The target is a DUF3077 domain-containing protein from Pseudomonas: MNLQSNTTTLGNTAFAQCGHPSQMLFRLSANVPLTDALEHASNLLSYATRMSLLATHGDGAEDCAMAAHYLSEMGKAVIDDVTTALLRVEAGHDQ

The starting design is a 65-residue minibinder: SSVLMRGIRLMVKLFQAKDNKEAREKTIKEMEEFIEKYKDSEDEDIKIIVEIVKILKELYEAANS

Folding the sequences together gives this model.
């Protein structure tokens, strides 16, 4: 079994539903090496954590809270795409 | 810093543009200008927000190109 086709993101995950009609504002890029994608997810979640702390202060607190929310959504989308790619490798492994 | 907050506001602005395509495309152009202006910053927070804005632009283009 050759795993080379599964070392990158799929590009199948979309997120941030916008208005009506139900459409997604963003989509994961395909063909990103999984290690690079996971590093991006880690950075997004790290900054989301930082924004959550800043949101407990005065000026810009609302924007920081919204940023934490959106950064978490972005991080989750990356992890979901990576997870789906890995599950496809497992499904193809016995073939 | 005001650069950090500008980057944060660009991100929020893109998410909140929703189905207003003109607003989304204008924000993408502002994000491109932000990236170019601050790409060589030595400030760690600015480096991080520039990376985030780059990632967000890539995700948007993947959905809309």

The site combines a helical surface with neighboring loops. The target's helices present Y47, M51, Y70 and M74 alongside the charged R50 and D63, while its loops contribute F15, L25, F26 and R27. The binder meets them mainly with helices 1 and 3.

All structures and binding effects here are predictions, and none comes from an experiment. Each variant is made from the best design so far, called the baseline, and compared with it.

## Variant 1: D19A+A63M

Binder loop residue D19 only grazes target C18, while A63, at the end of helix 3, rests against target F26 and R27. The D19A+A63M variant is predicted to engage the target less strongly than the baseline does.

Both new residues keep the old contacts. However, binder L59 loses its backbone hydrogen bond with target R27 and its contact with L28, and binder Y60 leaves target F26. The longer methionine may displace the helix end, though the two changes are not separated.

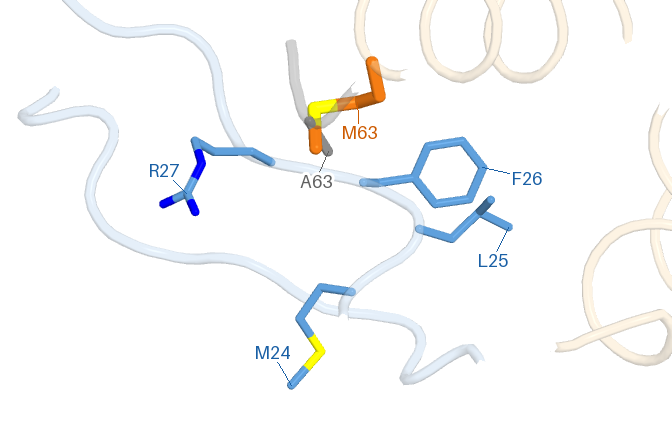
A63M is shown with the old side chain in gray, the new one in orange, and target M24, L25, F26 and R27 in blue. These views use one predicted model apiece and draw its polar contacts as dashes; the description keeps to bonds found in a majority of the models.

## Variant 2: V3A

Binder V3, early in helix 1, has no consistent partner on the target. After V3A, the predicted affinity is about the same. Alanine finds no partner either, so trimming this side chain probably leaves the interface undisturbed. The change is not kept.

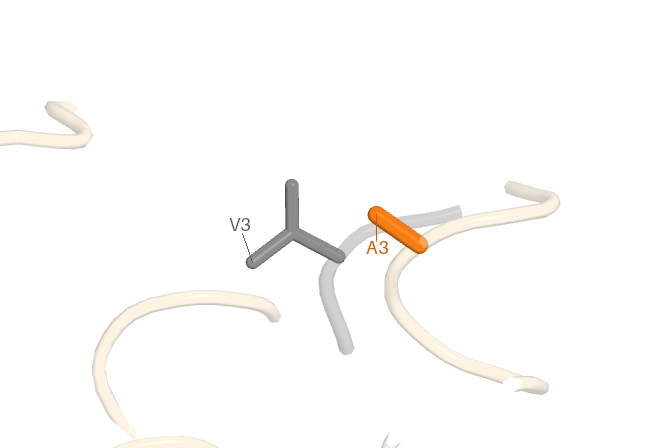
V3A is shown with no target residue near enough to draw.

## Variant 3: D45A

Binder D45, in helix 3, forms a salt bridge with target R50. The computed effect of D45A on binding is strongly unfavorable.

The variant cannot be placed reliably on the target, so its contacts are unknown. Alanine has no carboxylate to pair with arginine, which suggests that this charge pair helps position the starting design.

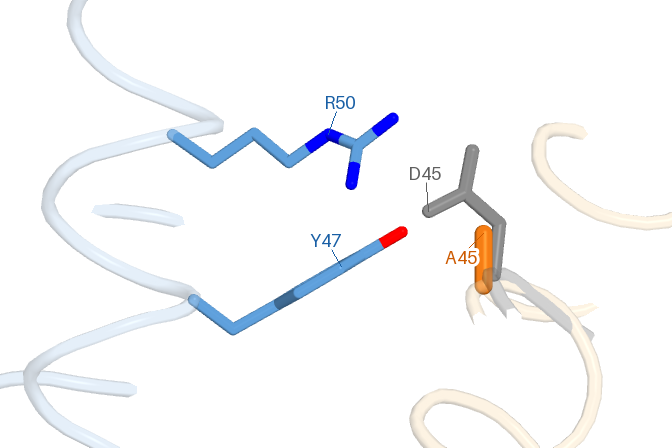
D45A is overlaid on the earlier design's pose, beside target Y47 and R50.

## Variant 4: L56M

Binder L56, in helix 3, lies against target F26 and M74. Set against the baseline, L56M ranks about equally for predicted binding.

Methionine keeps both partners, and binder I49 gains contact with target Y47. One hydrophobic side chain apparently stands in for another of similar size. The baseline retains leucine.

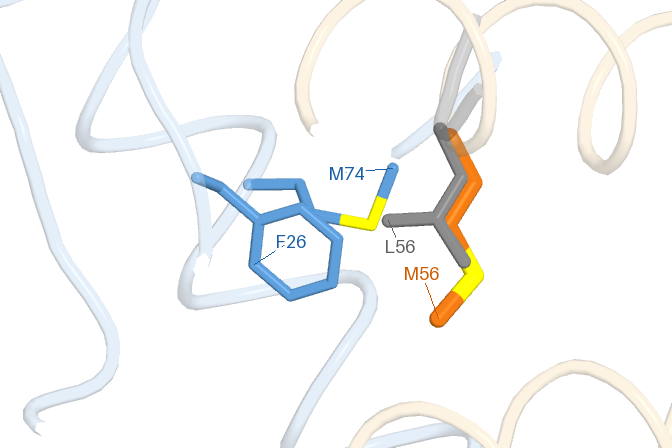
L56M appears with target F26 and M74.

## Variant 5: I8H+D45Q

Binder I8, in helix 1, touches target M51 and D63, and binder D45 pairs with target R50. The I8H+D45Q variant is expected to bind far less strongly than the baseline.

No dependable bound arrangement emerges. Glutamine, like alanine, removes the charge at position 45, which could be enough to explain the loss. A polar histidine beside target M51 may add to it, but its share is unknown.

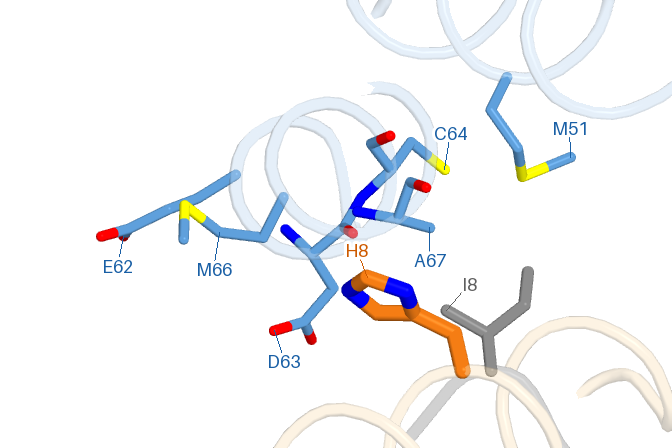
I8H is overlaid on the earlier design's pose, near target M51, D63 and A67.

## Variant 6: M11Y

Binder M11, in helix 1, nestles against target A67 and L71. After M11Y, the modelled affinity is lower.

The binder's placement becomes too uncertain to assign contacts. A plausible reason is that flexible methionine fits a space that cannot take a rigid ring tipped with a hydroxyl.

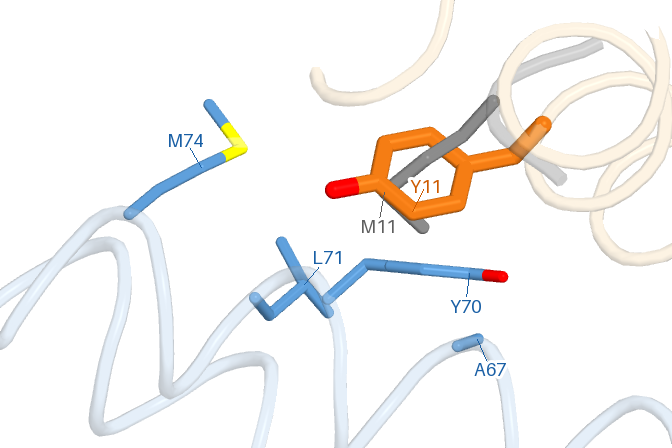
M11Y appears with target A67, Y70, L71 and M74.

## Variant 7: F15S

Binder F15, in helix 1, spans both parts of the site, touching the target's own F15 along with A16, F26, Y70 and M74. F15S has an unfavorable effect on predicted binding.

Here too the complex cannot be modelled with confidence. Serine is small and polar, so it probably leaves this hydrophobic pocket unfilled.

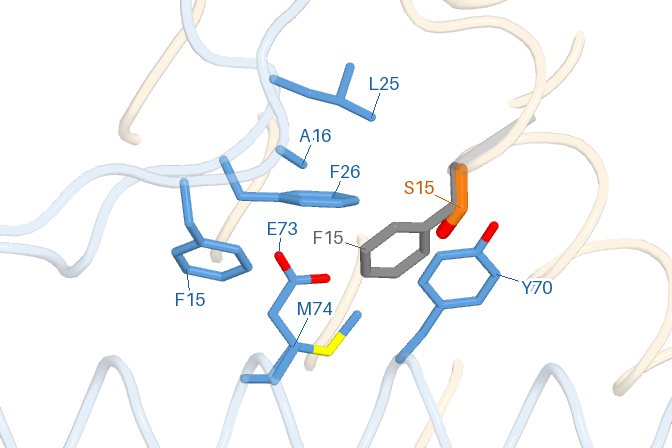
F15S is shown among target F15, A16, F26, Y70 and M74.

## Variant 8: K18R+A62N

Binder loop residue K18 brushes target C18 and L25, and binder A62, in helix 3, rests on target R27. Compared with the baseline, K18R+A62N ranks higher for predicted binding and becomes the new baseline.

Binder R18 settles against target C18. N62 still touches target R27 and adds hydrogen bonds with it and with S29. Binder D19 and E58 gain hydrogen bonds to the target's G19 backbone and S29 respectively, while binder A63 loses contact with R27. An amide can both donate and accept hydrogen bonds, which likely suits an exposed loop, but neither change can be credited alone.

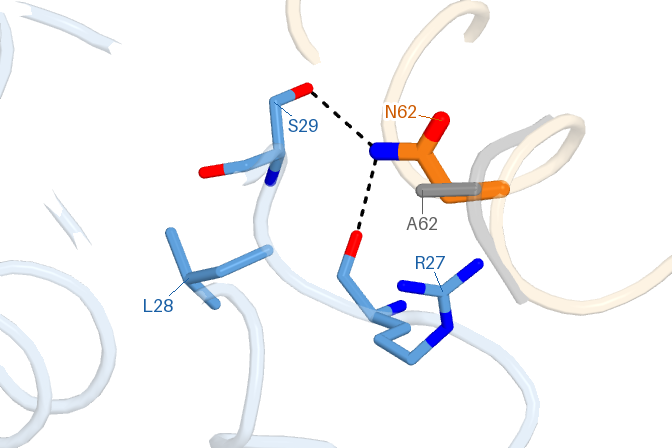
A62N appears beside target R27, L28 and S29.

## Variant 9: R24Q+E51D

Binder R24, in helix 2, touches target L25. E51, in helix 3, hydrogen-bonds to target H40 and N43 in the starting design but has no stable partner in this baseline. R24Q+E51D is predicted to engage the target about as strongly as the baseline does.

Q24 still touches target L25, and D51 remains unpaired. The L25 contact apparently does not need arginine's charge. Neither change is carried forward.

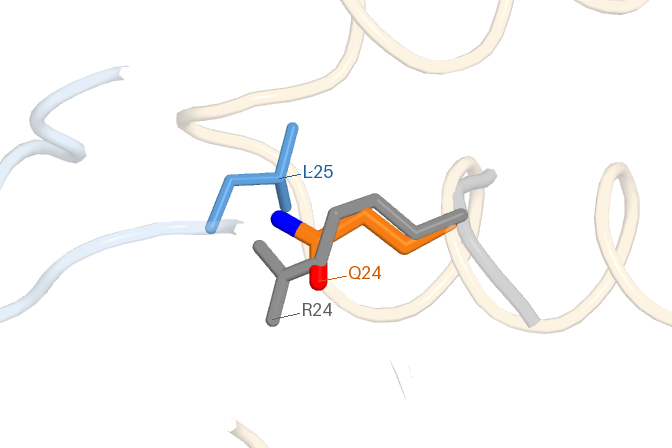
R24Q appears beside target L25.

## Variant 10: F15I+L59D

Binder F15 occupies its aromatic pocket. L59, in helix 3, lies against target F15, F26 and L28 and shares a backbone hydrogen bond with R27. After F15I+L59D, the predicted affinity is much lower.

I15 touches only target F26 and Y70, and binder V12 loses Y70. D59 keeps the backbone bond but packs against F26 alone. Reduced packing and a charge among hydrophobic residues probably both contribute.

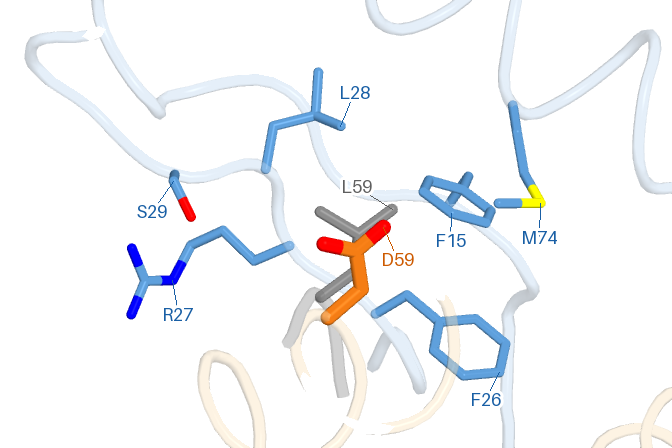
L59D is shown with target F15, F26, R27 and L28.

## Variant 11: F15I

Now binder F15 alone is replaced, at its seat against target F15, A16, F26, Y70 and M74. The computed effect of F15I on binding is unfavorable.

Isoleucine keeps target F26 and Y70 and adds L25, but gives up the other three partners, and binder V12 again loses Y70. A short, branched side chain seems unable to cover what the ring covers. The milder loss than in variant 10 implies that L59D does harm of its own there.

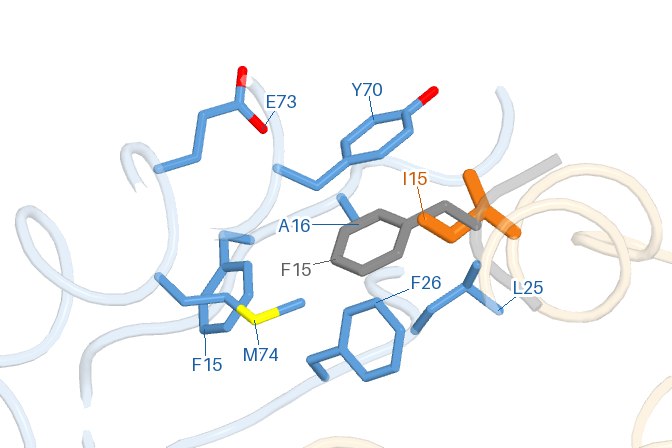
F15I is shown among target F15, L25, F26, Y70 and M74.

## Variant 12: L59W

Binder L59 contacts target F15, F26 and L28, with its backbone bonded to R27. Benchmarked against the baseline, L59W ranks far higher for predicted binding and joins K18R+A62N in the new baseline.

Tryptophan preserves those contacts and also packs against target R27, M74 and V78. Its broad indole ring probably fills hydrophobic space between loop and helix that leucine leaves open. Helix 1 contacts shift too: binder M5 moves from target C64 to M51, M11 moves from target A67 to M74, Q16 meets target Y70, and R9 loses its salt bridge with target D63.

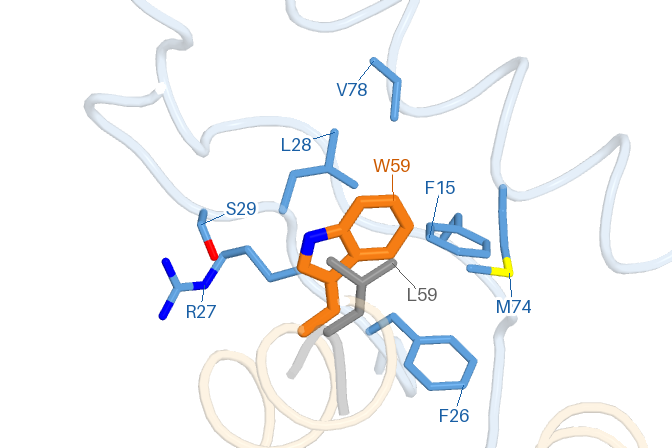
L59W is shown with target F15, F26, R27, L28, M74 and V78.

## Variant 13: I48Y

Binder I48, in helix 3, sits against target N43 and Y47. The I48Y variant is predicted to engage the target less strongly than the baseline does.

Tyrosine has the same two partners, so the contacts do not explain the loss.

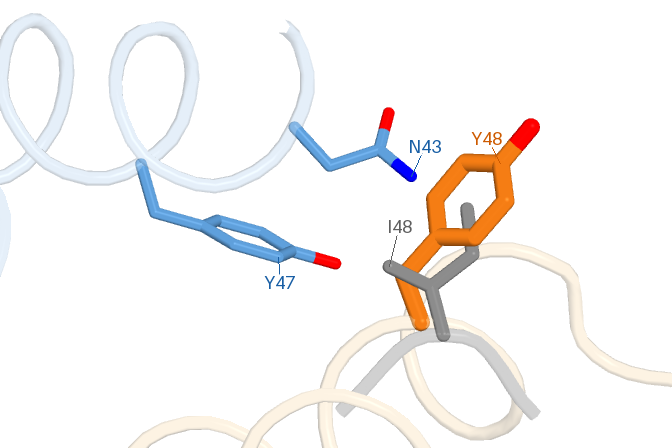
I48Y appears beside target N43 and Y47.

## Variant 14: F15Y+I48Y

This variant adds a hydroxyl to binder F15, in the pocket that includes target M74, and again replaces I48 beside target N43 and Y47. After F15Y+I48Y, the expected affinity is much lower.

Y48 keeps its partners, but Y15 loses target M74. Binder Q16 and I52 lose target Y70 and N43 respectively, while binder R9 and M11 pick up target D63 and L71. The loss exceeds that of I48Y alone, suggesting that the pocket accommodates the extra hydroxyl poorly.

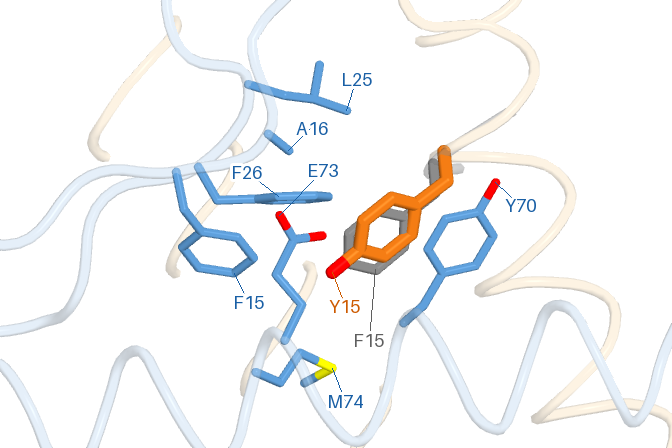
F15Y is shown among target F15, A16, F26, Y70 and M74.

## Variant 15: W59N

Binder W59 reaches target F15, F26, R27, L28, M74 and V78. The modelled effect of W59N on binding is strongly unfavorable.

Asparagine keeps the backbone bond and the contacts from target F26 to L28, but loses F15, M74 and V78. Binder M11 gains target L71. Because the backbone bond survives, tryptophan's value most likely lies in its large nonpolar surface.

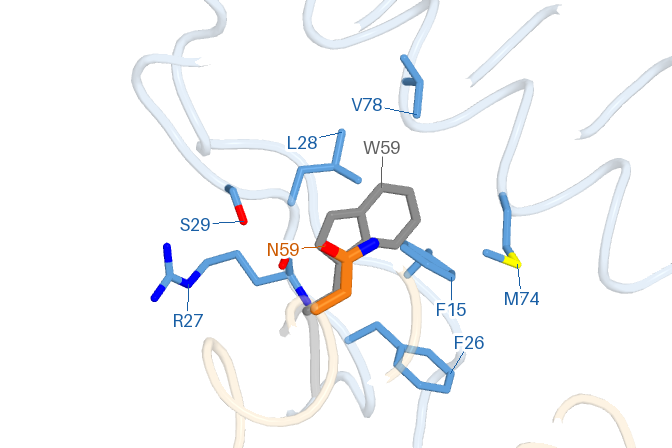
W59N is shown with target F15, F26, R27, L28, M74 and V78.

## Variant 16: R18K+A63I

Binder R18 touches target C18 and L25 and hydrogen-bonds to the Q17 backbone, while binder A63 rests on target F26. Against the baseline, R18K+A63I ranks about equally for predicted binding and is not kept.

K18 only skims target C18 and L25, whereas I63 contacts target M24, F26 and R27. Binder D19 trades its hydrogen bond with target G19 for simple contact, and binder Y60 loses target L25. A loss at one position may offset a gain at the other, or both changes may matter little.

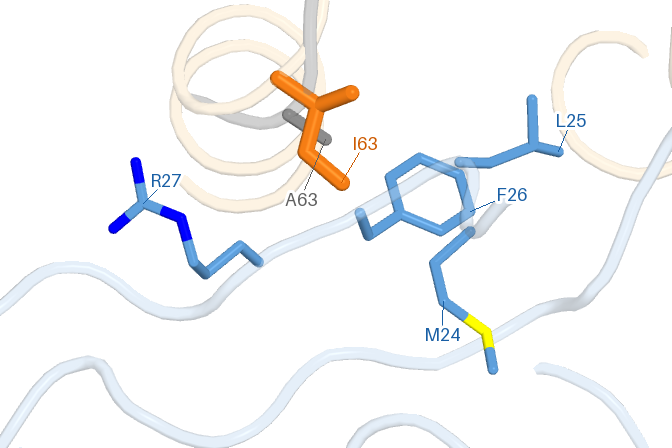
A63I appears with target M24, L25, F26 and R27.

## Variant 17: E58Y+Y60F

In binder helix 3, E58 hydrogen-bonds to target S29, and Y60 lies on target L25 and F26. E58Y+Y60F is predicted to bind less strongly than the baseline.

F60 keeps both partners, but Y58 scarcely reaches target S29. Among several shifts elsewhere, binder R24 loses target L25 and binder I52 loses target N43. The missing S29 hydrogen bond is a plausible cause, although removing the hydroxyl at position 60 could also matter.

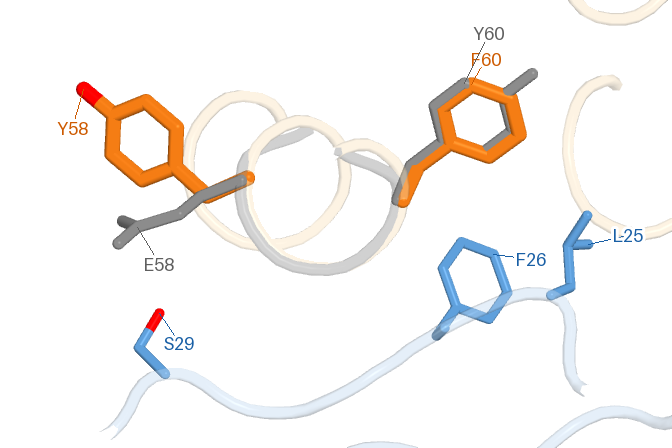
E58Y and Y60F appear with target L25, F26 and S29.

## Variant 18: I52Y+Y60V

Binder I52, in helix 3, contacts target N43, L44 and Y47, and binder Y60 covers target L25 and F26. After I52Y+Y60V, the computed affinity is lower.

Y52 gains hydrogen bonds to target H40 and N43 but leaves Y47, while V60 keeps both partners. Binder R24, D45 and I48 lose contacts with target L25, Y47 and N43 respectively. The new hydrogen bonds apparently do not make up for the disturbed packing, which either change could cause.

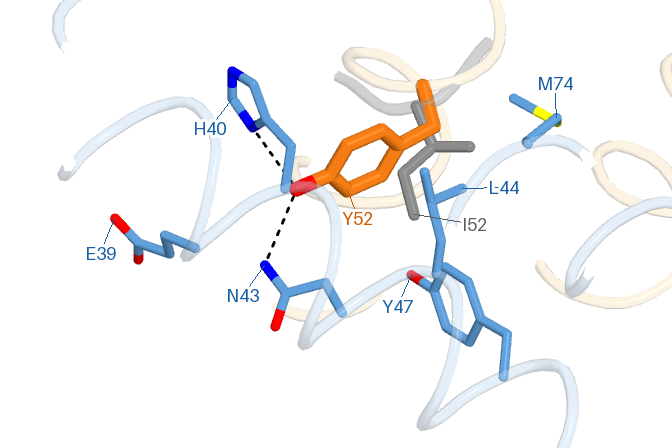
I52Y is shown among target H40, N43, L44 and Y47.

## What this target wants from a binder

The best design carries K18R+L59W+A62N and ranks far above the start for predicted binding, with a confidently modelled interface: SSVLMRGIRLMVKLFQARDNKEAREKTIKEMEEFIEKYKDSEDEDIKIIVEIVKILKEWYENANS

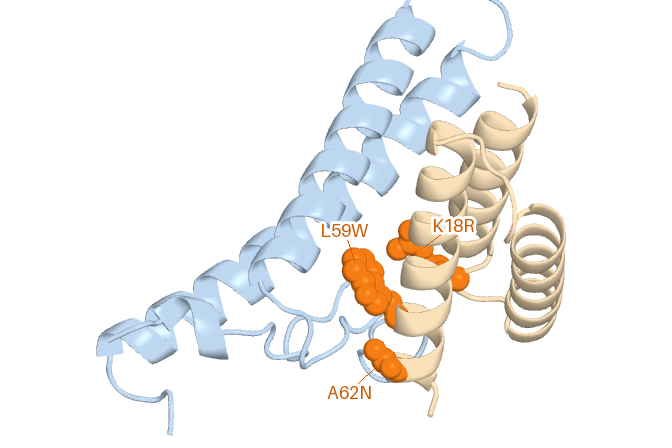
The final complex has the target in pale blue, the binder in pale orange, and side chains that differ from the start as orange spheres.

The predictions favor two aromatic anchors around target F15, F26 and M74. At binder position 59, tryptophan gives the largest gain and extends to target V78, while small polar or charged replacements fare badly. At binder position 15, phenylalanine is preferred to serine, isoleucine and apparently tyrosine.

Along the target's helices, the predictions favor keeping binder M11, I48 and probably I52, since every variant with tyrosine at one of these positions ranks lower. They also favor aspartate at position 45. Its salt bridge with target R50 may not be the whole reason, because the final model shows a backbone hydrogen bond to target Y47 instead.

Beside the target's loops, the favored design offers hydrogen-bonding side chains, with binder R18 and N62 supported as a pair and E58 less certainly. Binder positions 3, 24, 51 and 56 tolerate the modest changes tried. For predicted binding, the main things to avoid are shrinking the aromatic anchors, bringing polar groups into their pockets, and removing the acidic side chain at position 45.